Scientist: A tryptophan sits amid the site on this target, an SH3 domain-containing protein from Ascaridoidea. The binder is a nanobody, and both chains are numbered sequentially.

The target sequence is: MTQVRAVYEFEAQPNSGELSISVDEVLTVLREGIEGGWLEGRNSRGQLGLFPESYVVKIDPTAAAPVCVFSFFLFDQKLLLK

The starting nanobody is: QVQLVESGGGLVQAGGSLRLSCAASGFTSDTYMIHWYRQAPGKEREWVAAILGSGSYTHYADSVKGRFTISRDNAKNTVYLQMNSLKPEDTAVYYCNVKEVFPTGRTYNYWGQGTQVTVSS

The predicted pose of the binder on its target:
Amino acid sequence: MTQVRAVYEFEAQPNSGELSISVDEVLTVLREGIEGGWLEGRNSRGQLGLFPESYVVKIDPTAAAPVCVFSFFLFDQKLLLK
Amino acid sequence: QVQLVESGGGLVQAGGSLRLSCAASGFTSDTYMIHWYRQAPGKEREWVAAILGSGSYTHYADSVKGRFTISRDNAKNTVYLQMNSLKPEDTAVYYCNVKEVFPTGRTYNYWGQGTQVTVSS
Repeated sequence: MTQVRAVYEFEAQPNSGELSISVDEVLTVLREGIEGGWLEGRNSRGQLGLFPESYVVKIDPTAAAPVCVFSFFLFDQKLLLK
Repeated sequence: QVQLVESGGGLVQAGGSLRLSCAASGFTSDTYMIHWYRQAPGKEREWVAAILGSGSYTHYADSVKGRFTISRDNAKNTVYLQMNSLKPEDTAVYYCNVKEVFPTGRTYNYWGQGTQVTVSS
């Protein structure tokens, strides 16, 4: 699930298919590849709409989630040997 | 300078059809959305339909879905609103609006002068 963070404010026309976004808001991207520099997504309140792609930055989930499976295994091993 | 010129309004009987045109020019951004709005006497302006500048995405108010179609002629920079099955409730001044979006964080809204649509019962 692709998430983005808003770096600019965008004010939507009400009920227009546009989605208002506030600086630092995290949104879920539902559709990419919309011509003309738009994304379709969902805000934190569940509202759907289009917002400018240039107004957000992608959040890289693979860079933010280090894998610590080996560390957990080693920790568990020490507990078992006690 | 951005220029918006609406045309195609008029008087039509209920059940009839009209096609509105919005000739739009002068924007420099690749990112923009074109809207139709309408305002009946004594009422607030209400959104009717939207089309992306590319023409690939359209959206409609529930009150006009299935009756109105927004479209774009890429060669002429003209946006159309085909209005079918018109009702007296559709009587209003119809406005073209362009929202121009820049990667600097700036947005601008431009409005035409409006075109009157009157639907007689």

How do they meet?

Colleague: Structures and binding verdicts alike are computed here, not measured. That tryptophan, the target's W38, touches the nanobody's T31 and M33 in CDR1, L52 in CDR2 and V101 in CDR3. The target's Y55 hydrogen-bonds to the CDR3 backbone, and its E18 pairs with the nanobody's H35 and K99. Each candidate is compared with the parent sequence, the best design so far.

Scientist: What happens to binding with T31P, in CDR1?

Colleague: It is predicted to fall sharply. Threonine hydrogen-bonds to the target's G36 backbone and rests against G36 and W38. Proline, with no hydroxyl or backbone NH to donate, keeps only the G36 packing, which probably explains the loss.

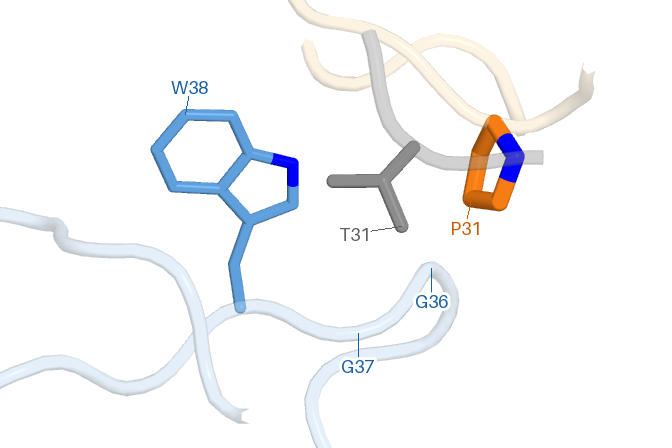
T31P beside target G36, G37 and W38, with the old side chain gray, the new one orange and target residues blue. Throughout, dashed lines are the polar contacts of just the one model drawn; the text follows the consensus of the predictions, so the two can differ.

Scientist: Is the T104G candidate, in CDR3, a tighter or looser binder than its parent?

Colleague: Tighter, by prediction, so it becomes the parent sequence. Threonine only grazes the target's Y8, glycine grazes Y8 and Y55, and the nanobody's G105 loses its backbone bond to Y55. The contacts don't explain the gain, though glycine may let the loop turn more easily.

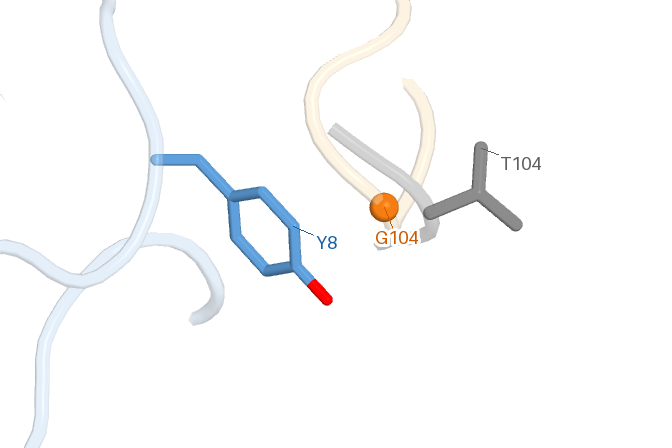
T104G near target Y8.

Scientist: Does T31N/L52M, across CDR1 and CDR2, favour binding or disfavour it?

Colleague: The model strongly disfavours it. Asparagine hydrogen-bonds to the target's W38 but gives up G36. Methionine keeps W38 and exchanges the target's L50 for I34, while the nanobody's M33 also leaves L50. Either mutation could be responsible.

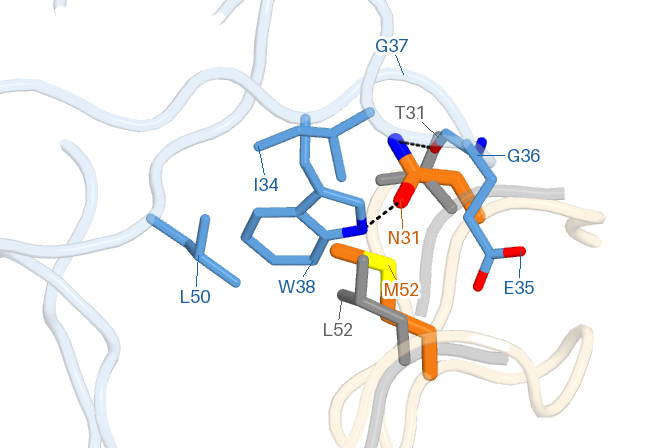
T31N/L52M among target I34, G36, W38 and L50.

Scientist: Is binding gained or reduced with D30F, in CDR1?

Colleague: Neither; predicted binding is about the same, and the parent stays. Phenylalanine lies against the target's G36, which aspartate hardly reaches, and the nanobody's S56 gains a hydrogen bond to target E35. A glycine presumably offers the ring little to bury.

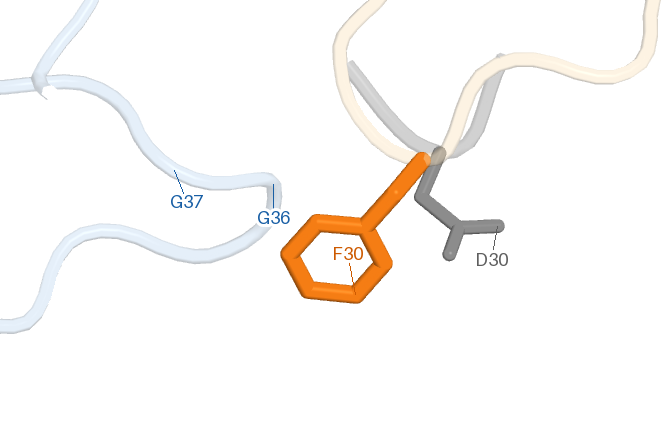
D30F beside target G36 and G37.

Scientist: In the model, does G105R in CDR3 tighten or loosen the complex?

Colleague: It loosens the modelled complex. Glycine only brushes the target's Y8, E9 and Y55, whereas arginine leans on Y8 and bonds to Y55 through its backbone. Since contacts increase, the cost may lie in loop shape: glycine allows backbone angles that strain other residues.

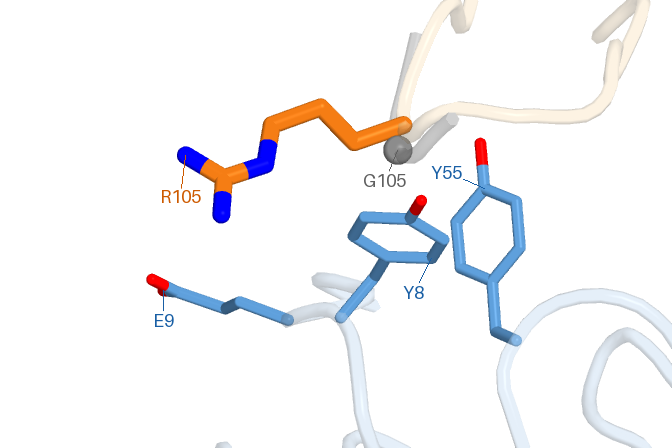
G105R near target Y8, E9 and Y55.

Scientist: What happens to binding with Y32F/G105R, which adds a CDR1 mutation?

Colleague: It is expected to go down. The ring at 32 only skims the target's W38, with or without its hydroxyl, and arginine again meets Y8 and Y55. G105R alone also loses ground, so Y32F offers no evident rescue.

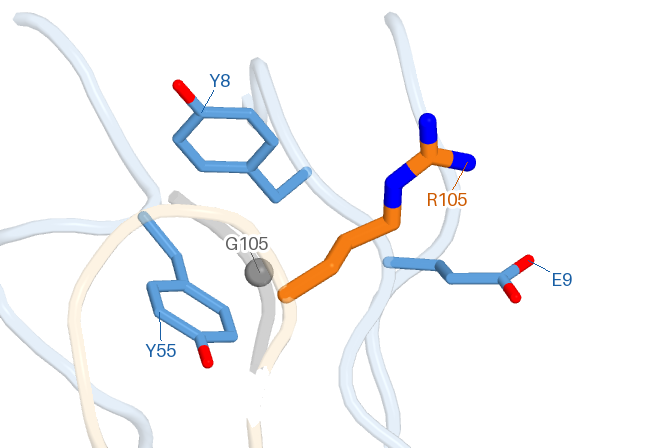
G105R, from Y32F/G105R, near target Y8, E9 and Y55.

Scientist: Is V101P, in CDR3, tighter or looser than the parent?

Colleague: Much looser, as modelled. Both residues sit against the target's W38, P52 and Y55, while the nanobody's T107 trades packing on Y55 for a hydrogen bond. Such similar contacts hardly explain it; proline may constrain the backbone or fill the hollow less well.

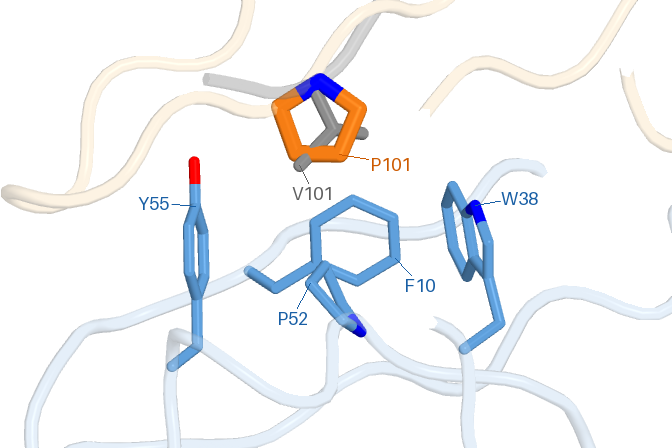
V101P amid target F10, W38, P52 and Y55.

Scientist: Does G105S/R106Y, both in CDR3, favour binding?

Colleague: The prediction disfavours it. Serine gains hydrogen bonds to the target's E9 backbone and to Y55, tyrosine keeps arginine's backbone bond to Y55, and the nanobody's T107 stops packing there. Losing glycine may matter again, but the two mutations can't be separated.

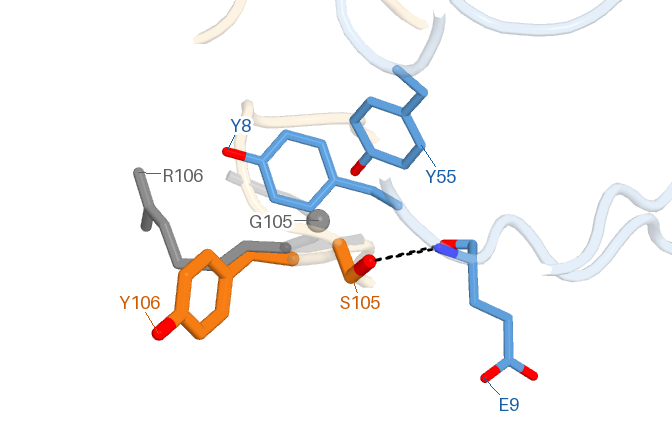
G105S/R106Y near target Y8, E9 and Y55.

Scientist: Is binding gained or reduced with V101P/F102P, in CDR3?

Colleague: Greatly reduced, in the model. P101 adds the target's F10 to valine's contacts, and P102 keeps phenylalanine's backbone bond to Y55. However, the nanobody's R106 loses its bond to Y55, and T107 again swaps packing for a hydrogen bond. V101P alone is already very costly, so the second proline's share is unclear.

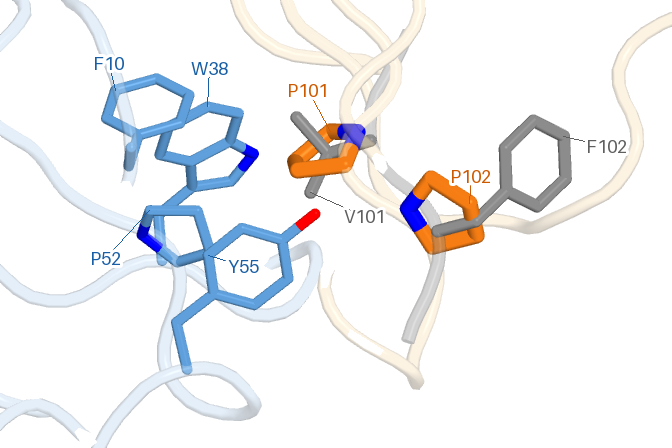
V101P/F102P beside target F10, W38, P52 and Y55.

Scientist: Does M33R/R106N, in CDR1 and CDR3, tighten or loosen the complex?

Colleague: It tightens the computed complex, and both mutations carry forward. Methionine lies against the target's E18, W38 and L50. Arginine gives up the last two but forms a salt bridge with E18 and hydrogen bonds to S16. Asparagine preserves the backbone bond from 106 to Y55. Elsewhere, the nanobody's Y57 gains a hydrogen bond to target R31, while its T107 stops packing on F10 and Y55. A positive charge beside acidic E18 is a plausible cause, though neither mutation appears alone.

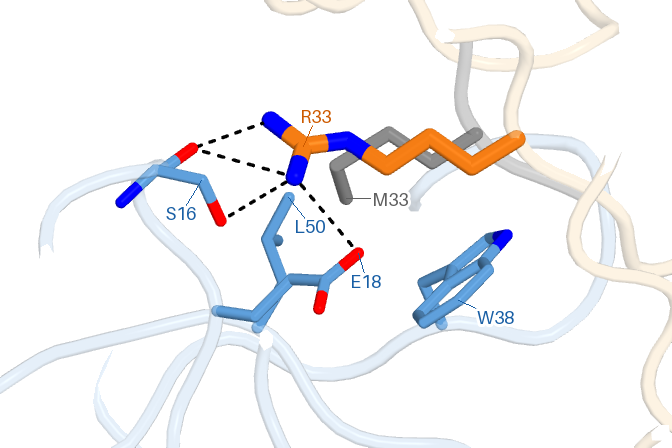
M33R, from M33R/R106N, among target S16, E18, W38 and L50.

Scientist: What happens to binding with V101A, in CDR3?

Colleague: It likely goes down, the model says. Alanine still touches the target's P52 and Y55 but no longer reaches W38, and the nanobody's T107 shifts from hydrogen bonding to packing. Valine's two extra methyl groups probably help fill this hydrophobic hollow.

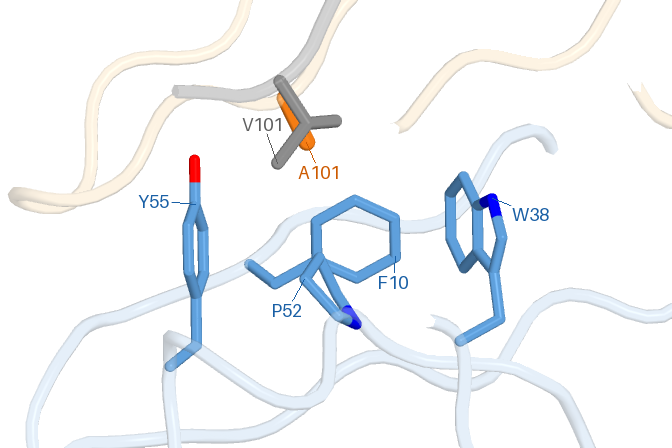
V101A amid target F10, W38, P52 and Y55.

Scientist: Is Y32L/N109R, in CDR1 and CDR3, tighter or looser than the parent?

Colleague: Predicted tighter, making it the new parent sequence. Leucine, like tyrosine, scarcely meets the target's W38, and neither residue at 109 holds a steady contact. The nanobody's R33 now rests on W38, losing its bond to the S16 side chain but keeping the one to the backbone. The benefit may be indirect, and neither mutation can claim it alone.

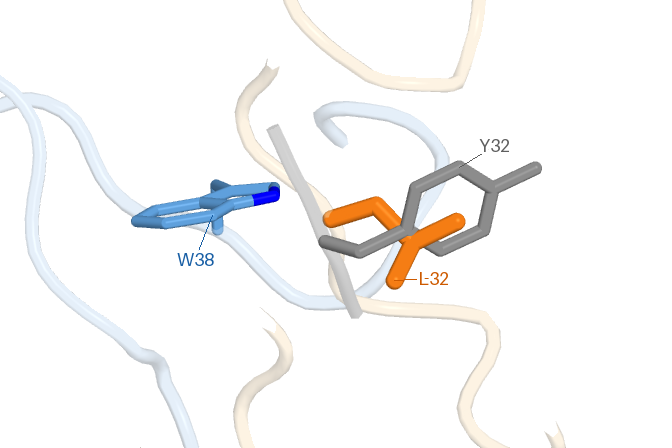
Y32L, from Y32L/N109R, near target W38.

Scientist: Does H59L/F102L, in CDR2 and CDR3, favour or disfavour binding?

Colleague: It is heavily disfavoured in the prediction. Histidine covers the target's S16 and G17, leucine only S16, while position 102 keeps its backbone bond to Y55. The target's Q13 shifts its packing away from framework Y37 and W47 and gains other partners, and the nanobody's Y57 loses its bond to target R31. The binder may sit differently, through either mutation.

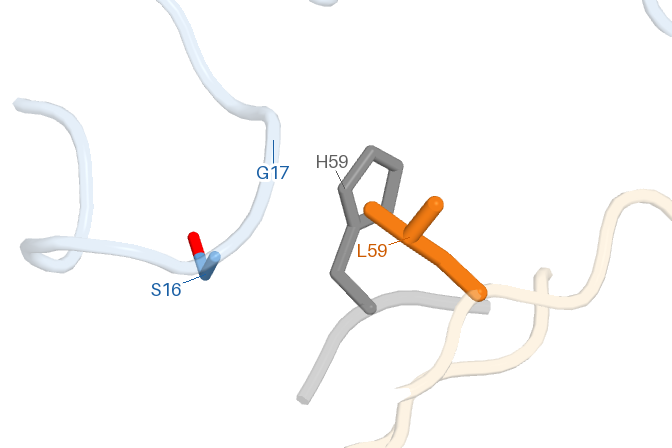
H59L, from H59L/F102L, beside target S16 and G17.

Scientist: Is binding gained or reduced with A50H/L52K, both in CDR2?

Colleague: Predicted binding is sharply reduced, and the model finds no reliable placement, so new contacts can't be read. In the parent, A50 just grazes the target's S16, and L52 lies on its W38 and L50. Histidine might crowd the interface, or lysine might bring charge onto a hydrophobic patch.

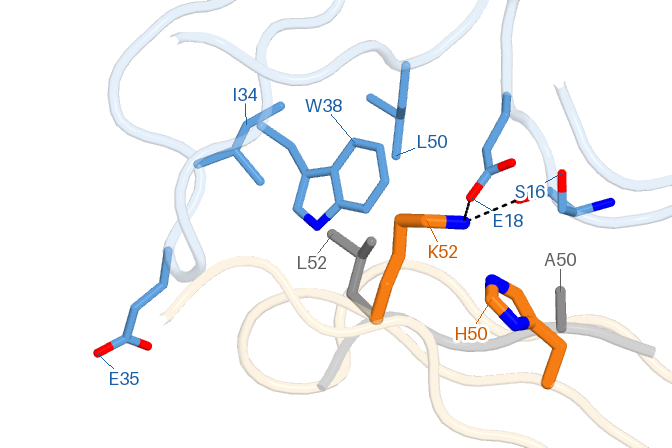
A50H/L52K with target S16, E18, W38 and L50.

Scientist: Does Y57K/T107Y, in CDR2 and CDR3, tighten or loosen the complex?

Colleague: It loosens the modelled complex. Lysine keeps tyrosine's packing on the target's I34 and L50 and forms a salt bridge with E40, but replaces the hydrogen bond to target R31 with a nearby like charge. Y107 trades threonine's bond to Y55 for one to the E11 backbone and packs on F10, E11 and Y55. The nanobody's G105, bonded to Y55 again in this parent, lets go. Charge repulsion or a displaced loop could outweigh the additions.

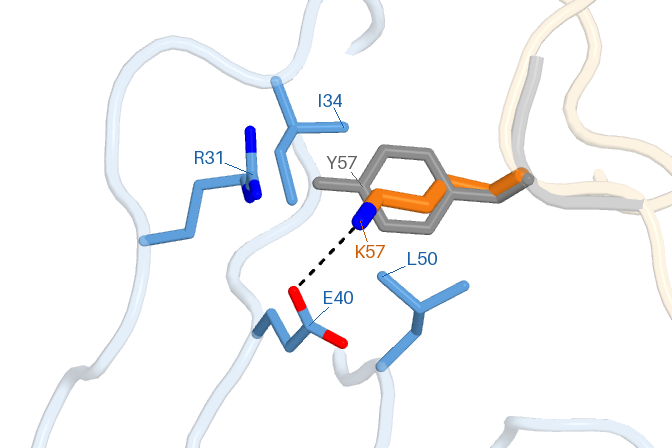
Y57K, from Y57K/T107Y, among target R31, I34, E40 and L50.

Scientist: What happens to binding with V101I/G105T, in CDR3?

Colleague: It is expected to drop. Isoleucine touches the same target residues as valine, W38, P52 and Y55, while threonine loses glycine's backbone bond to Y55. That fits a preference for glycine at 105, though isoleucine's bulk may contribute.

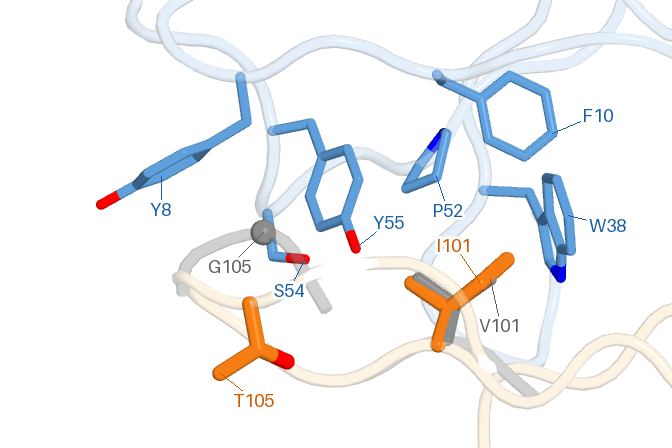
V101I/G105T near target Y8, W38, P52 and Y55.

Scientist: Is Y57F/G105S, in CDR2 and CDR3, tighter or looser than the parent?

Colleague: Looser, by prediction. Phenylalanine still lies on the target's I34 and L50, and touches R31, but has no hydroxyl to bond with it. Serine meets the target's Y8 and gives up the backbone bond to Y55. Either lost bond could matter.

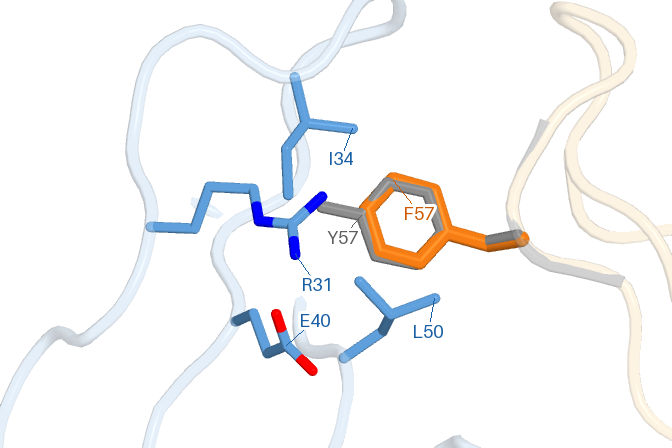
Y57F, from Y57F/G105S, among target R31, I34, E40 and L50.

Scientist: Does G105R favour or disfavour binding on this parent?

Colleague: The model disfavours it here too. Arginine and glycine both make the backbone bond to the target's Y55, so contacts don't account for the difference. Every candidate replacing this glycine fares worse, whether that bond is present or not, which points toward loop geometry.

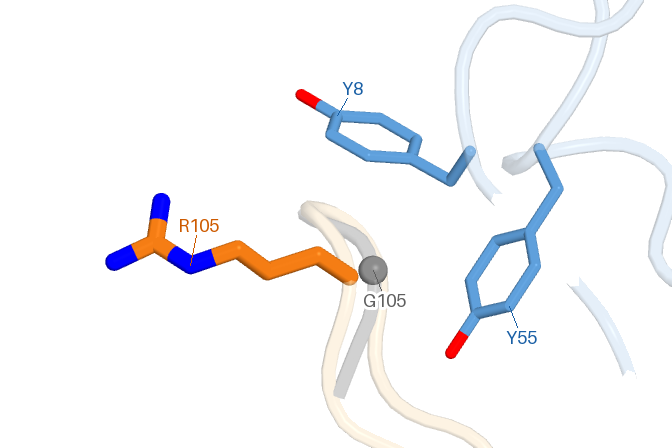
G105R near target Y8 and Y55.

Scientist: Is binding gained or reduced with G104N, in CDR3?

Colleague: Neither; computed binding is roughly unchanged, and the parent stays. Asparagine's backbone bonds to the target's Y8, which glycine only brushes. Meanwhile the nanobody's F102 loses its bond to Y55, and its P103 leaves target S54. The gain and losses may cancel.

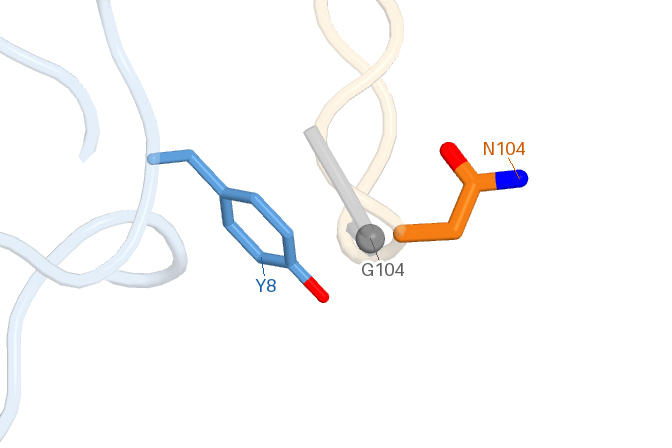
G104N near target Y8.

Scientist: Which design is best overall?

Colleague: The one carrying Y32L/M33R/T104G/R106N/N109R. It is predicted to bind far better than the start, with a confidently modelled interface.

Its sequence is: QVQLVESGGGLVQAGGSLRLSCAASGFTSDTLRIHWYRQAPGKEREWVAAILGSGSYTHYADSVKGRFTISRDNAKNTVYLQMNSLKPEDTAVYYCNVKEVFPGGNTYRYWGQGTQVTVSS

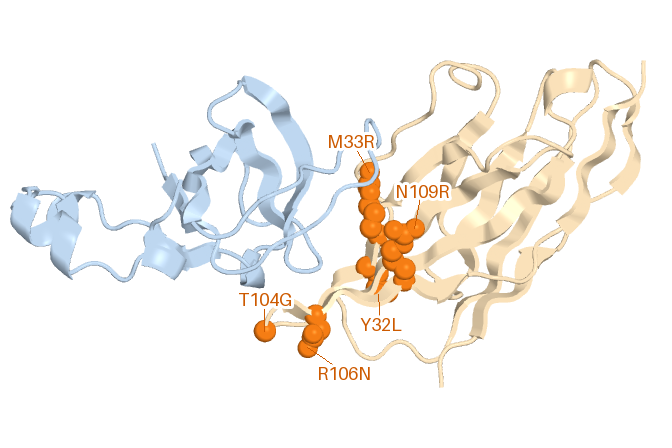
The final complex, with the target pale blue, the nanobody pale orange and side chains differing from the start as orange spheres.

Scientist: So what does this target want from a binder?

Colleague: Around the target's W38, the predictions favour a nanobody with valine at 101, filling the hollow shared with P52 and Y55, and threonine at 31, bonding to the G36 backbone. Leucine at 52 also suits this patch, though it changes only in pairs.

The target's E18 is met by the nanobody's R33, H35 and K99, so positive charges and hydrogen-bond donors seem to belong there. The best design also keeps tyrosine at 57 for target R31, histidine at 59 against S16 and G17, and framework Y37 and W47 around Q13. The target's Y55 takes backbone bonds from CDR3 positions 102, 105 and 106, plus a bond from T107. That loop does best with glycine at 105, and with glycine or asparagine at 104.

The predictions argue against proline at 31 or 101, shrinking 101 to alanine, and replacing G105. Less certainly, they discourage bulk at 50, lysine at 52 and positive charge facing the target's R31. Extra contacts alone are not enough, especially where they may disturb the shape of CDR3.